User: The target is an isochorismatase-like domain-containing protein from Bacilli.

Target sequence: MGNTALIIIDLQIGVQPENVPLYNLANVLNGVNQRIRLFREKNNPIIFVQHNDSDLVLNSPDWKLFSELDVKDTDIYINKTHANSFFQTDLNEQLRKLNINKLEICGAQTEYCVDTTIRMAHGLGYKLFMKKGLTTTLNSELLGAKTIIEHHENLWNNRFLTFL

Starting nanobody, numbered sequentially along the chain: EVQLVESGGGLVQAGGSLRLSCAASGSTLSDNANGWYRQAPGKQRVVVASIDSSGSANYSNSVKGRFTISRDNAKNTVYLQMNSLKPEDTAVYYCWLLTLDGDEYWGQGTQVTVSS

Predicted starting complex, target first:
């Protein structure tokens, strides 16, 4: 598996509002760290994507990744300002330079930045993988977070990505 | 070395049933994603049914309600029960394994031919 990168989307402090928990966050972070460990053992690239906008200001405390994440200075870091991690970023250039044609994707929020990035990556021709249960989001007015996550996992499977 | 060995293919009349088996060695099916793909003459290999590492089964729309994927963990074997077979189900059926490392393994394939 020499041509796969791990893409970790928006696991940042400010994605979780004060007193409004991201669904199952502790287990998501633990599972993401297990994937990070595997990718390091294989010497495969790990890419952290961080969102910034007027509500999540670049370099602010809230913009930083959750401290639980096993990051290294030698990992790749991509800043984005839109849901699509490829839009107006050098992500695709970085992946091509590394001869990457497969992506494993995780992160937040399931129905926003994760879903958008999955669909773009699929349209760009990447083969996509995911470990089930490693995305998270918030309850909305109409749907609980668990329902949103399960709906998107069902939609993605064998259409956009393959579950590990 | 990971090896996948299919059996159970053959010739059957439309409306009939077959059960495919895939015995795995060198990897544990219950720890990984596995399933069945098929390839009709001149067409791309496409997924038929799969079970991911969490144990969730998924089916293509063309086989839902007719095919059932299952595993026997003690025998490290995955099955495809195929009922109500149609001529369009004619294909080579491949056992498939996807490890948590993202490595794919394929069986040699077994021919299924459904006569009208």

All structures and binding effects discussed here are computed, and none has been measured.

What happens with phenylalanine in place of the binder's Asp52 and asparagine in place of Ser54, both in CDR2?

Advisor: Predicted binding is much weaker. Asp52 forms a salt bridge with the target's Lys132, which Ser54 only grazes. Phenylalanine removes the charge and adds a bulky ring, but the mutant cannot be placed reliably on the target, so the cause is uncertain. The starting design remains the current lead.

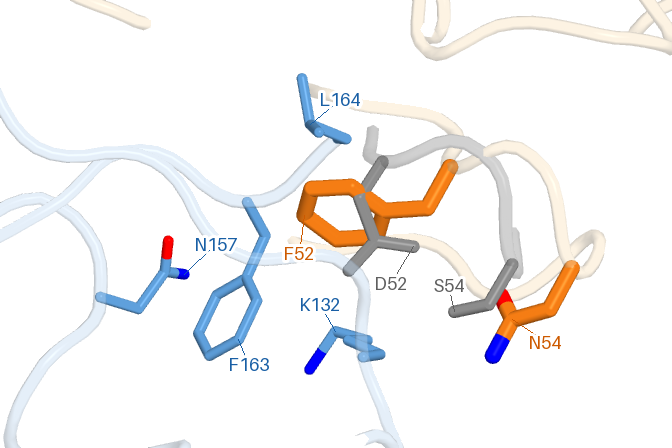
Phe52 and Asn54 near target Lys132, Phe163 and Leu164, with old side chains gray, new ones orange and target residues blue. In every panel, a dashed line is a polar contact in that particular model; some don't hold up in repeat predictions, and the text doesn't count them.

User: What about glutamine in place of Ser56 in CDR2, with tryptophan in place of Glu104 in CDR3?

Advisor: The calculation strongly disfavors this pair. In the lead, Ser56 hydrogen-bonds to target Lys132 and Glu104 forms a salt bridge with target Lys127. Tryptophan cannot supply that charge, which may matter, though the mutant's position is too uncertain to interpret.

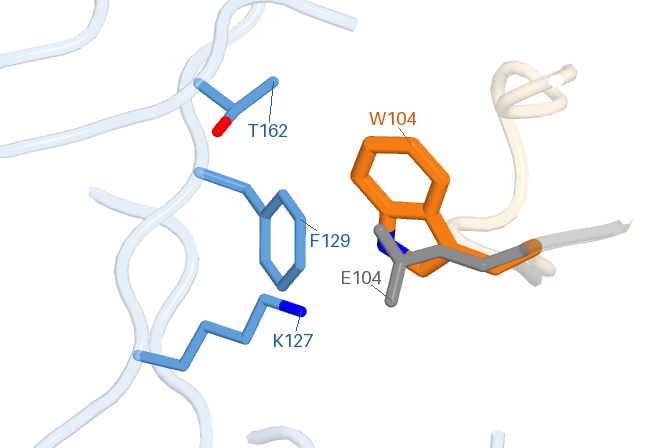
Trp104, with the mutant laid onto the earlier design's pose, near target Lys127, Phe129 and Thr162.

User: And isoleucine in place of Asp52, with threonine in place of Gly102 in CDR3?

Advisor: Predicted binding is much stronger, and this mutant becomes the current lead. Ile52 trades the salt bridge for packing against target Lys132 and Phe163. Where glycine only brushed the target, Thr102 hydrogen-bonds to its Thr4, makes a backbone hydrogen bond to its Lys102, and rests against its Phe129 and Leu164. The binder's Asp103 also gains a salt bridge to target Lys102, while its Leu100 loses touch with Leu164. Threonine's hydroxyl and methyl seem suited to this partly polar, partly hydrophobic spot, although either substitution could account for the gain.

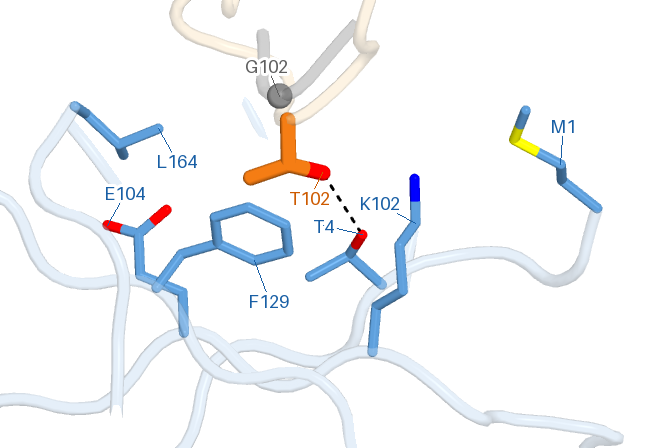
Thr102 in place of glycine, with target Thr4, Lys102, Phe129 and Leu164.

User: On that lead, what do aspartate in place of Ser56 and glutamine in place of CDR3's Leu100 do?

Advisor: They are predicted to be helpful, and both are carried forward. Ser56 has no stable contact in the lead, whereas Asp56 forms a salt bridge with target Lys132. Gln100 keeps leucine's backbone hydrogen bond to target Arg35, hydrogen-bonds to Lys131 where leucine only leaned on it, and reaches Leu164. Both plausibly help by giving a target lysine a polar partner.

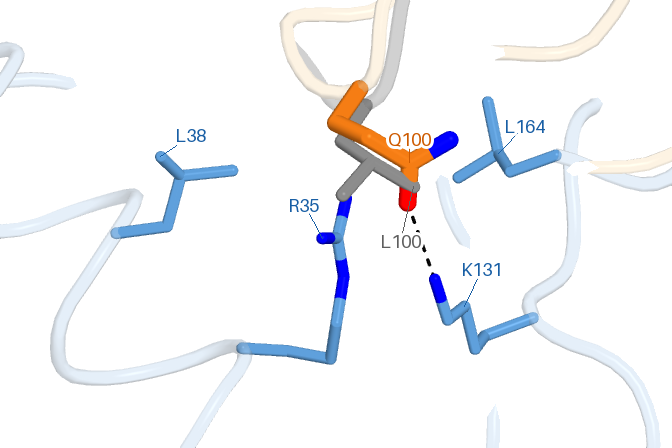
Gln100 in place of leucine, with target Arg35, Lys131 and Leu164.

User: How does phenylalanine in place of Gln100 fare, with serine in place of Thr102?

Advisor: Far worse than the current lead in the calculation. Phenylalanine lacks the amide that bonds to target Lys131, and serine lacks a methyl to set against the target's hydrophobic residues. Either loss could matter, but no dependable binding arrangement emerges to show it.

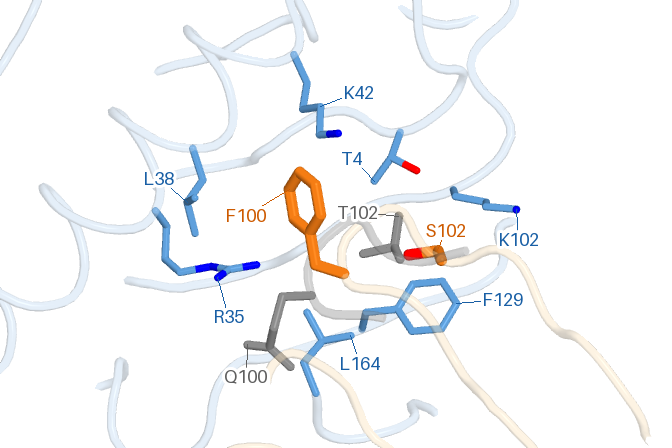
Phe100 and Ser102 near target Thr4, Arg35, Phe129 and Leu164.

User: What about glutamate in place of Asp103 and isoleucine in place of Glu104, both in CDR3?

Advisor: Together they are predicted to be very harmful. Glu103 preserves the salt bridge to target Lys102. Ile104 lies against target Lys127 and Phe129 but cannot pair with the lysine's charge, making that lost salt bridge the likelier cause.

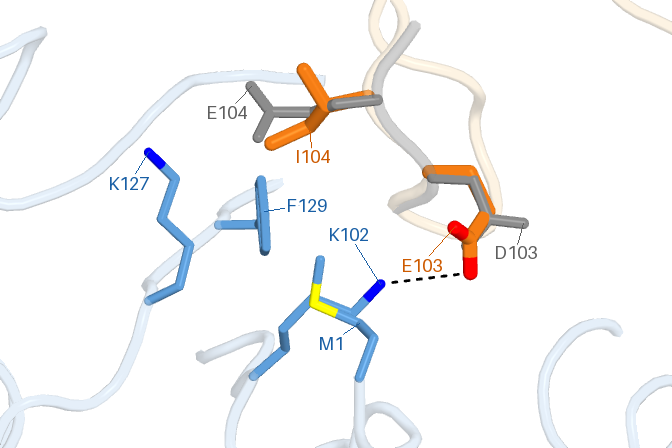
Glu103 and Ile104 with target Lys102, Lys127 and Phe129.

User: Suppose the binder has glutamate in place of Thr102 and tyrosine in place of Glu104?

Advisor: Predicted binding weakens sharply. Glu102 gains a salt bridge with target Arg35, but loses the hydrogen bonds to target Thr4 and Lys102 and sits near the target's own Glu104, where like charges probably repel. Tyr104 touches target Phe129 and gives up the Lys127 salt bridge. Elsewhere, the binder's framework Val47 leaves target Asn158, its Trp96 leaves Thr162, and its Ser53 loses a backbone hydrogen bond to Leu164.

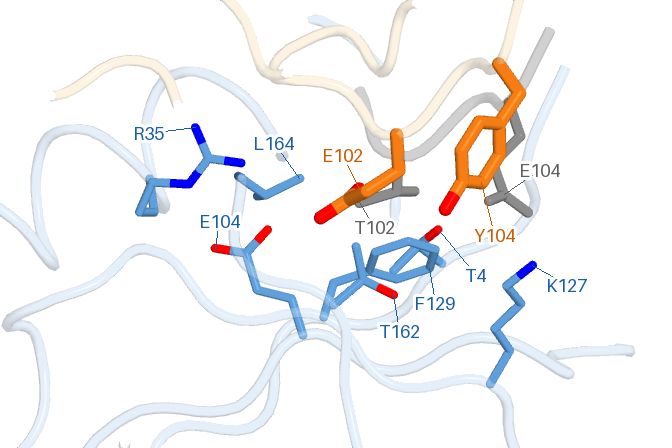
Binder Glu102 and Tyr104 with target Arg35, Glu104, Lys127 and Phe129.

User: And asparagine in place of Thr102, with serine in place of Glu104?

Advisor: This mutant is heavily disfavored by the calculation. Asn102 keeps the backbone bond to target Lys102 and hydrogen-bonds to target Glu104 instead of Thr4, but no longer touches Leu164. The binder's Ser53 and Gln100 also lose contacts with that leucine. Ser104, short and uncharged, holds on to nothing, so the missing salt bridge to target Lys127 is again a suspect.

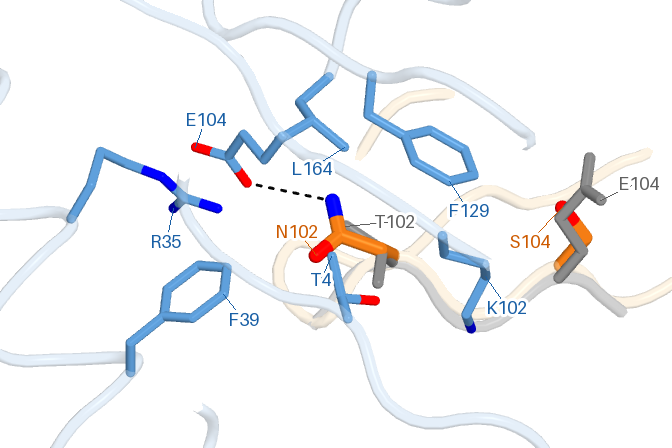
Binder Asn102 and Ser104 with target Thr4, Lys102, Glu104 and Phe129.

User: What of leucine in place of Thr102 and phenylalanine in place of Glu104?

Advisor: The result is a large drop in predicted binding. Both side chains meet target Phe129, and Leu102 also touches Leu164, but threonine's hydrogen bonds and glutamate's salt bridge disappear. So do the bonds from the binder's Ser53 to target Lys131 and Leu164. Hydrophobic contact here apparently does not repay those polar losses.

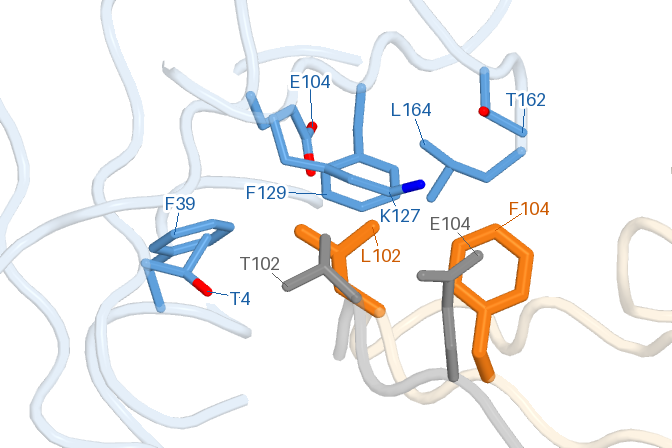
Leu102 and Phe104 with target Thr4, Lys127, Phe129 and Leu164.

User: What happens with threonine in place of Asn58 in CDR2 and glutamate in place of Asp101 in CDR3?

Advisor: The calculation favors this mutant, which becomes the current lead. Residue 58 only skims target Asn157 either way. The longer Glu101 gives up aspartate's salt bridge to target Lys42 and rests against Met1. The binder's Ile52 now reaches target Leu164 and its Asp103 bonds to the backbone of Met1, while Ser53 loses its bonds to Leu164. These trades offer no clear explanation for the gain.

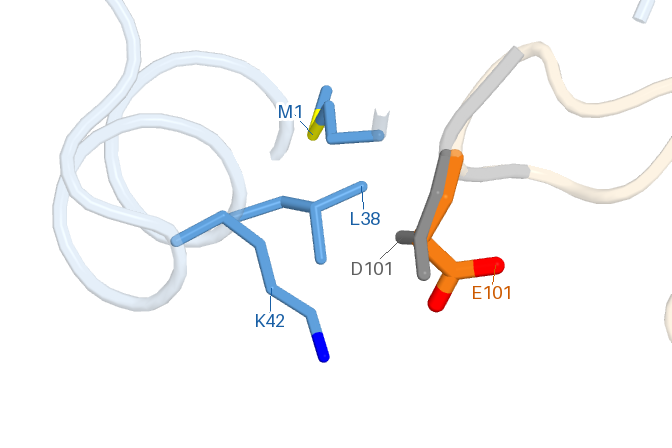
Glu101 in place of aspartate, with target Met1, Leu38 and Lys42.

User: How about asparagine in place of CDR3's Leu98, with glutamine in place of Glu101?

Advisor: Predicted binding falls far below the lead's. Leu98 nestles against target Phe129, Thr162 and Leu164, while polar Asn98 retains only Phe129. Gln101 moves from target Met1 to Lys42, and the binder's Asp103 abandons Met1 and Lys102 for a salt bridge with that same Lys42. Poorer hydrophobic packing and a rearranged loop may both contribute.

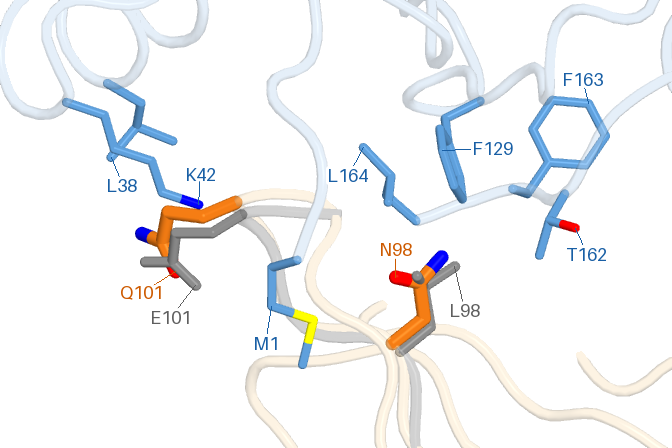
Asn98 and Gln101 with target Met1, Lys42, Phe129, Thr162 and Leu164.

User: And isoleucine in place of both Thr58 and Thr102?

Advisor: This is predicted to be harmless but no real gain, so the lead stays. Ile58 settles against target Asn157. Ile102 loses threonine's hydrogen bonds, yet keeps target Phe129 and Leu164 and touches target Glu104. The binder's Ser53 swaps Lys131 for bonds to Leu164, Ile52 leaves Leu164, and Asp103 loses its salt bridge. Isoleucine branches as threonine does, so shape may partly make up for the missing hydroxyl.

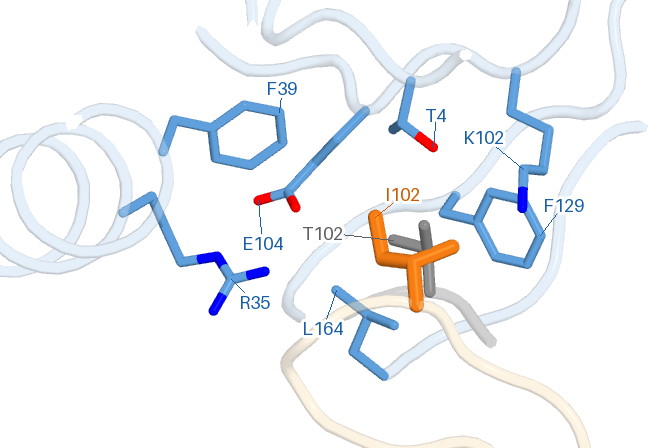
Ile102 in place of threonine, with target Thr4, Glu104, Phe129 and Leu164.

User: What about glycine in place of Ser53 in CDR2 and proline in place of Thr102?

Advisor: Predicted binding is weaker. Gly53 has no hydroxyl to bond with target Lys131. Pro102 fits against target Thr4, Phe39, Phe129 and Leu164 but makes neither of threonine's hydrogen bonds. Its ring may also distort the loop, since the binder's Glu101 and Asp103 both let go of target Met1.

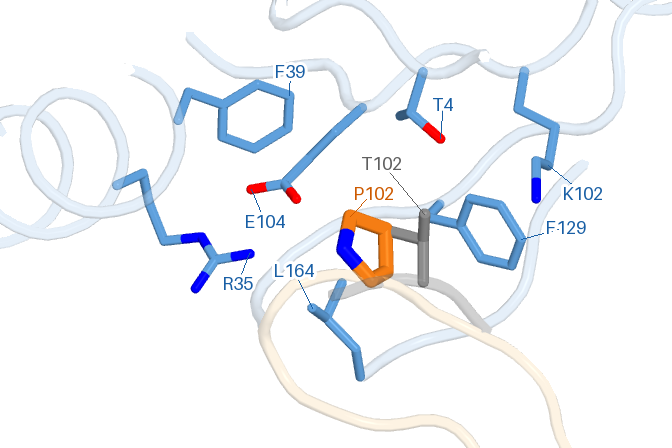
Pro102 in place of threonine, with target Thr4, Phe39, Phe129 and Leu164.

User: And tryptophan in place of Ser53, with isoleucine in place of Leu98?

Advisor: The pair is predicted to do considerable harm. Trp53 lies against target Lys131 without serine's hydrogen bond. Ile98 keeps target Phe129 and Leu164 but misses Thr162, and the binder's Asp103 loses its salt bridge. Leucine's exact shape may matter, though the bulky tryptophan could equally be responsible.

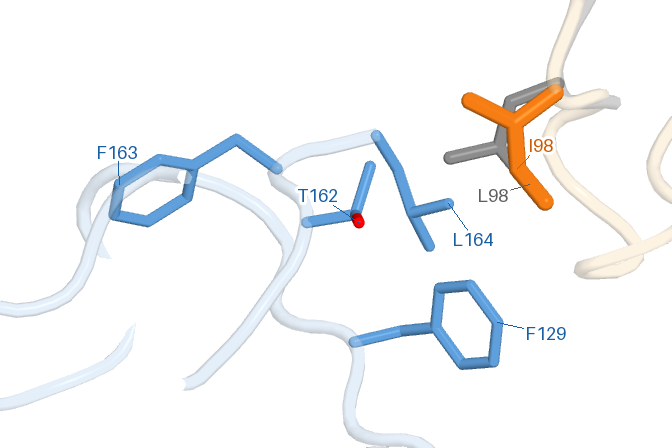
Ile98 in place of leucine, with target Phe129, Thr162 and Leu164.

User: What do proline in place of Leu98 and aspartate in place of Glu101 do?

Advisor: They greatly weaken predicted binding. Asp101 restores the salt bridge to target Lys42, but Pro98 touches only Thr162, leaving Phe129 and Leu164. The binder's Ser53, Thr102 and Asp103 lose contacts too. Earlier leads accommodate Asp101, so proline is the likelier cause.

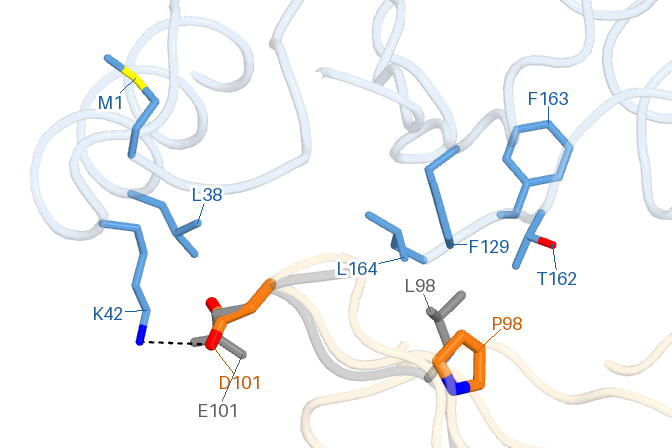
Pro98 and Asp101 with target Lys42, Phe129, Thr162 and Leu164.

User: How does threonine in place of Ser53 fare, with isoleucine in place of Asp56?

Advisor: Predicted binding is about the same, and the lead is kept. Thr53 maintains the hydroxyl bond to target Lys131. Ile56 replaces the salt bridge with packing against target Lys132, suggesting that the charge is dispensable here.

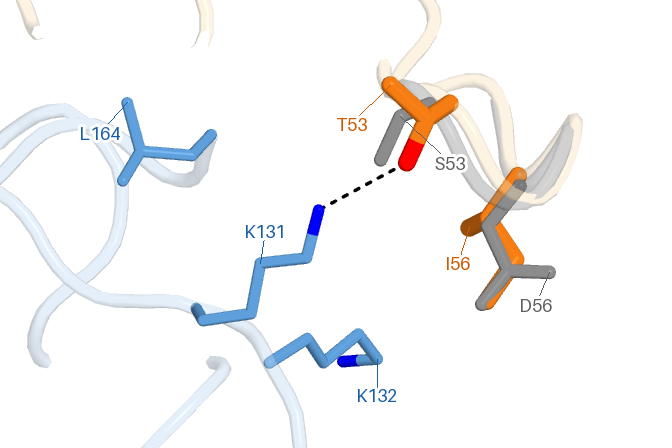
Thr53 and Ile56 with target Lys131, Lys132 and Leu164.

User: And alanine in place of Thr102, with serine in place of Asp103?

Advisor: The calculation disfavors this mutant. Ala102 keeps the backbone bond to target Lys102 and touches Phe129, but no longer reaches Thr4 or Leu164. Ser103 loses aspartate's links to target Met1 and Lys102, and the binder's Ser53 releases Lys131. The smaller side chains probably leave too little grip.

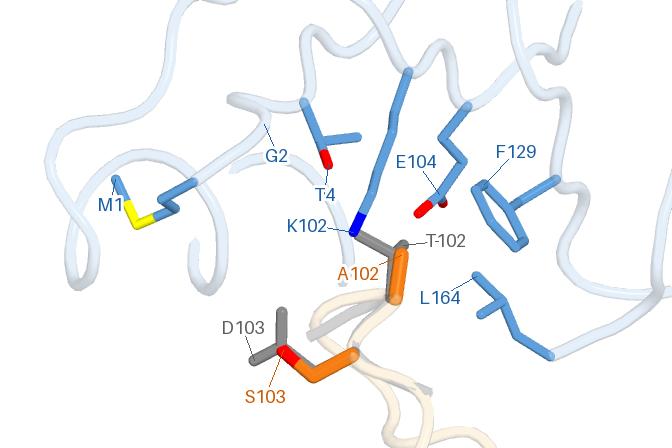
Ala102 and Ser103 with target Met1, Thr4, Lys102 and Phe129.

User: Which design comes out best overall?

Advisor: The current lead, which carries the substitutions to Ile52, Asp56, Thr58, Gln100, Glu101 and Thr102. Its interface is modelled with confidence, and its predicted binding is much stronger than the starting nanobody's.

Final sequence: EVQLVESGGGLVQAGGSLRLSCAASGSTLSDNANGWYRQAPGKQRVVVASIISSGDATYSNSVKGRFTISRDNAKNTVYLQMNSLKPEDTAVYYCWLLTQETDEYWGQGTQVTVSS

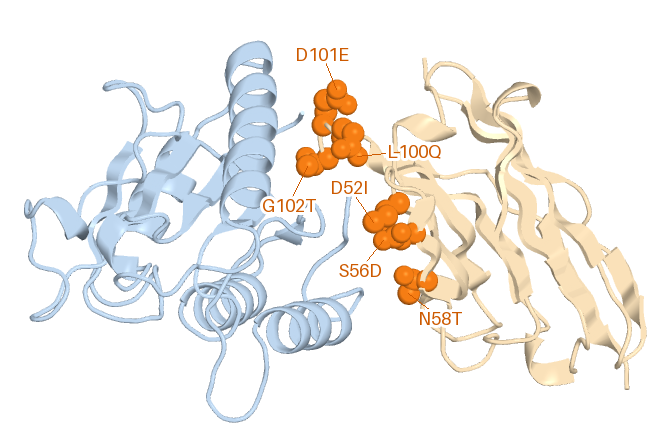
The whole final complex, with the target pale blue, the binder pale orange and side chains that differ from the start as orange spheres.

User: What does this target want from a binder?

Advisor: The predictions favor hydrophobic cover for the target's Phe129, Thr162 and Leu164, with polar partners for the surrounding lysines. Substitutions come in pairs throughout, so each position's preference is an inference.

CDR3 carries most of the interface. The favored pattern is leucine at 98, glutamine at 100 for target Lys131, and a compact branched residue at 102, where threonine also bonds to target Thr4 and isoleucine appears tolerated. Acids at 103 and 104 pair with target Lys102 and Lys127. The lead has glutamate at 101, where a salt bridge to target Lys42 seems unnecessary. The binder's Ala33, Val47 and Trp96 add supporting contacts.

In CDR2, the predictions favor isoleucine at 52, a small hydroxyl side chain at 53 for target Lys131, and aspartate or isoleucine at 56 beside target Lys132.

Above all, they argue against replacing the binder's Leu98 or Glu104, since every mutant that does so has much weaker predicted binding. Mutants with aromatic rings at 52, 53 or 100, or with proline at 98 or 102, are also disfavored.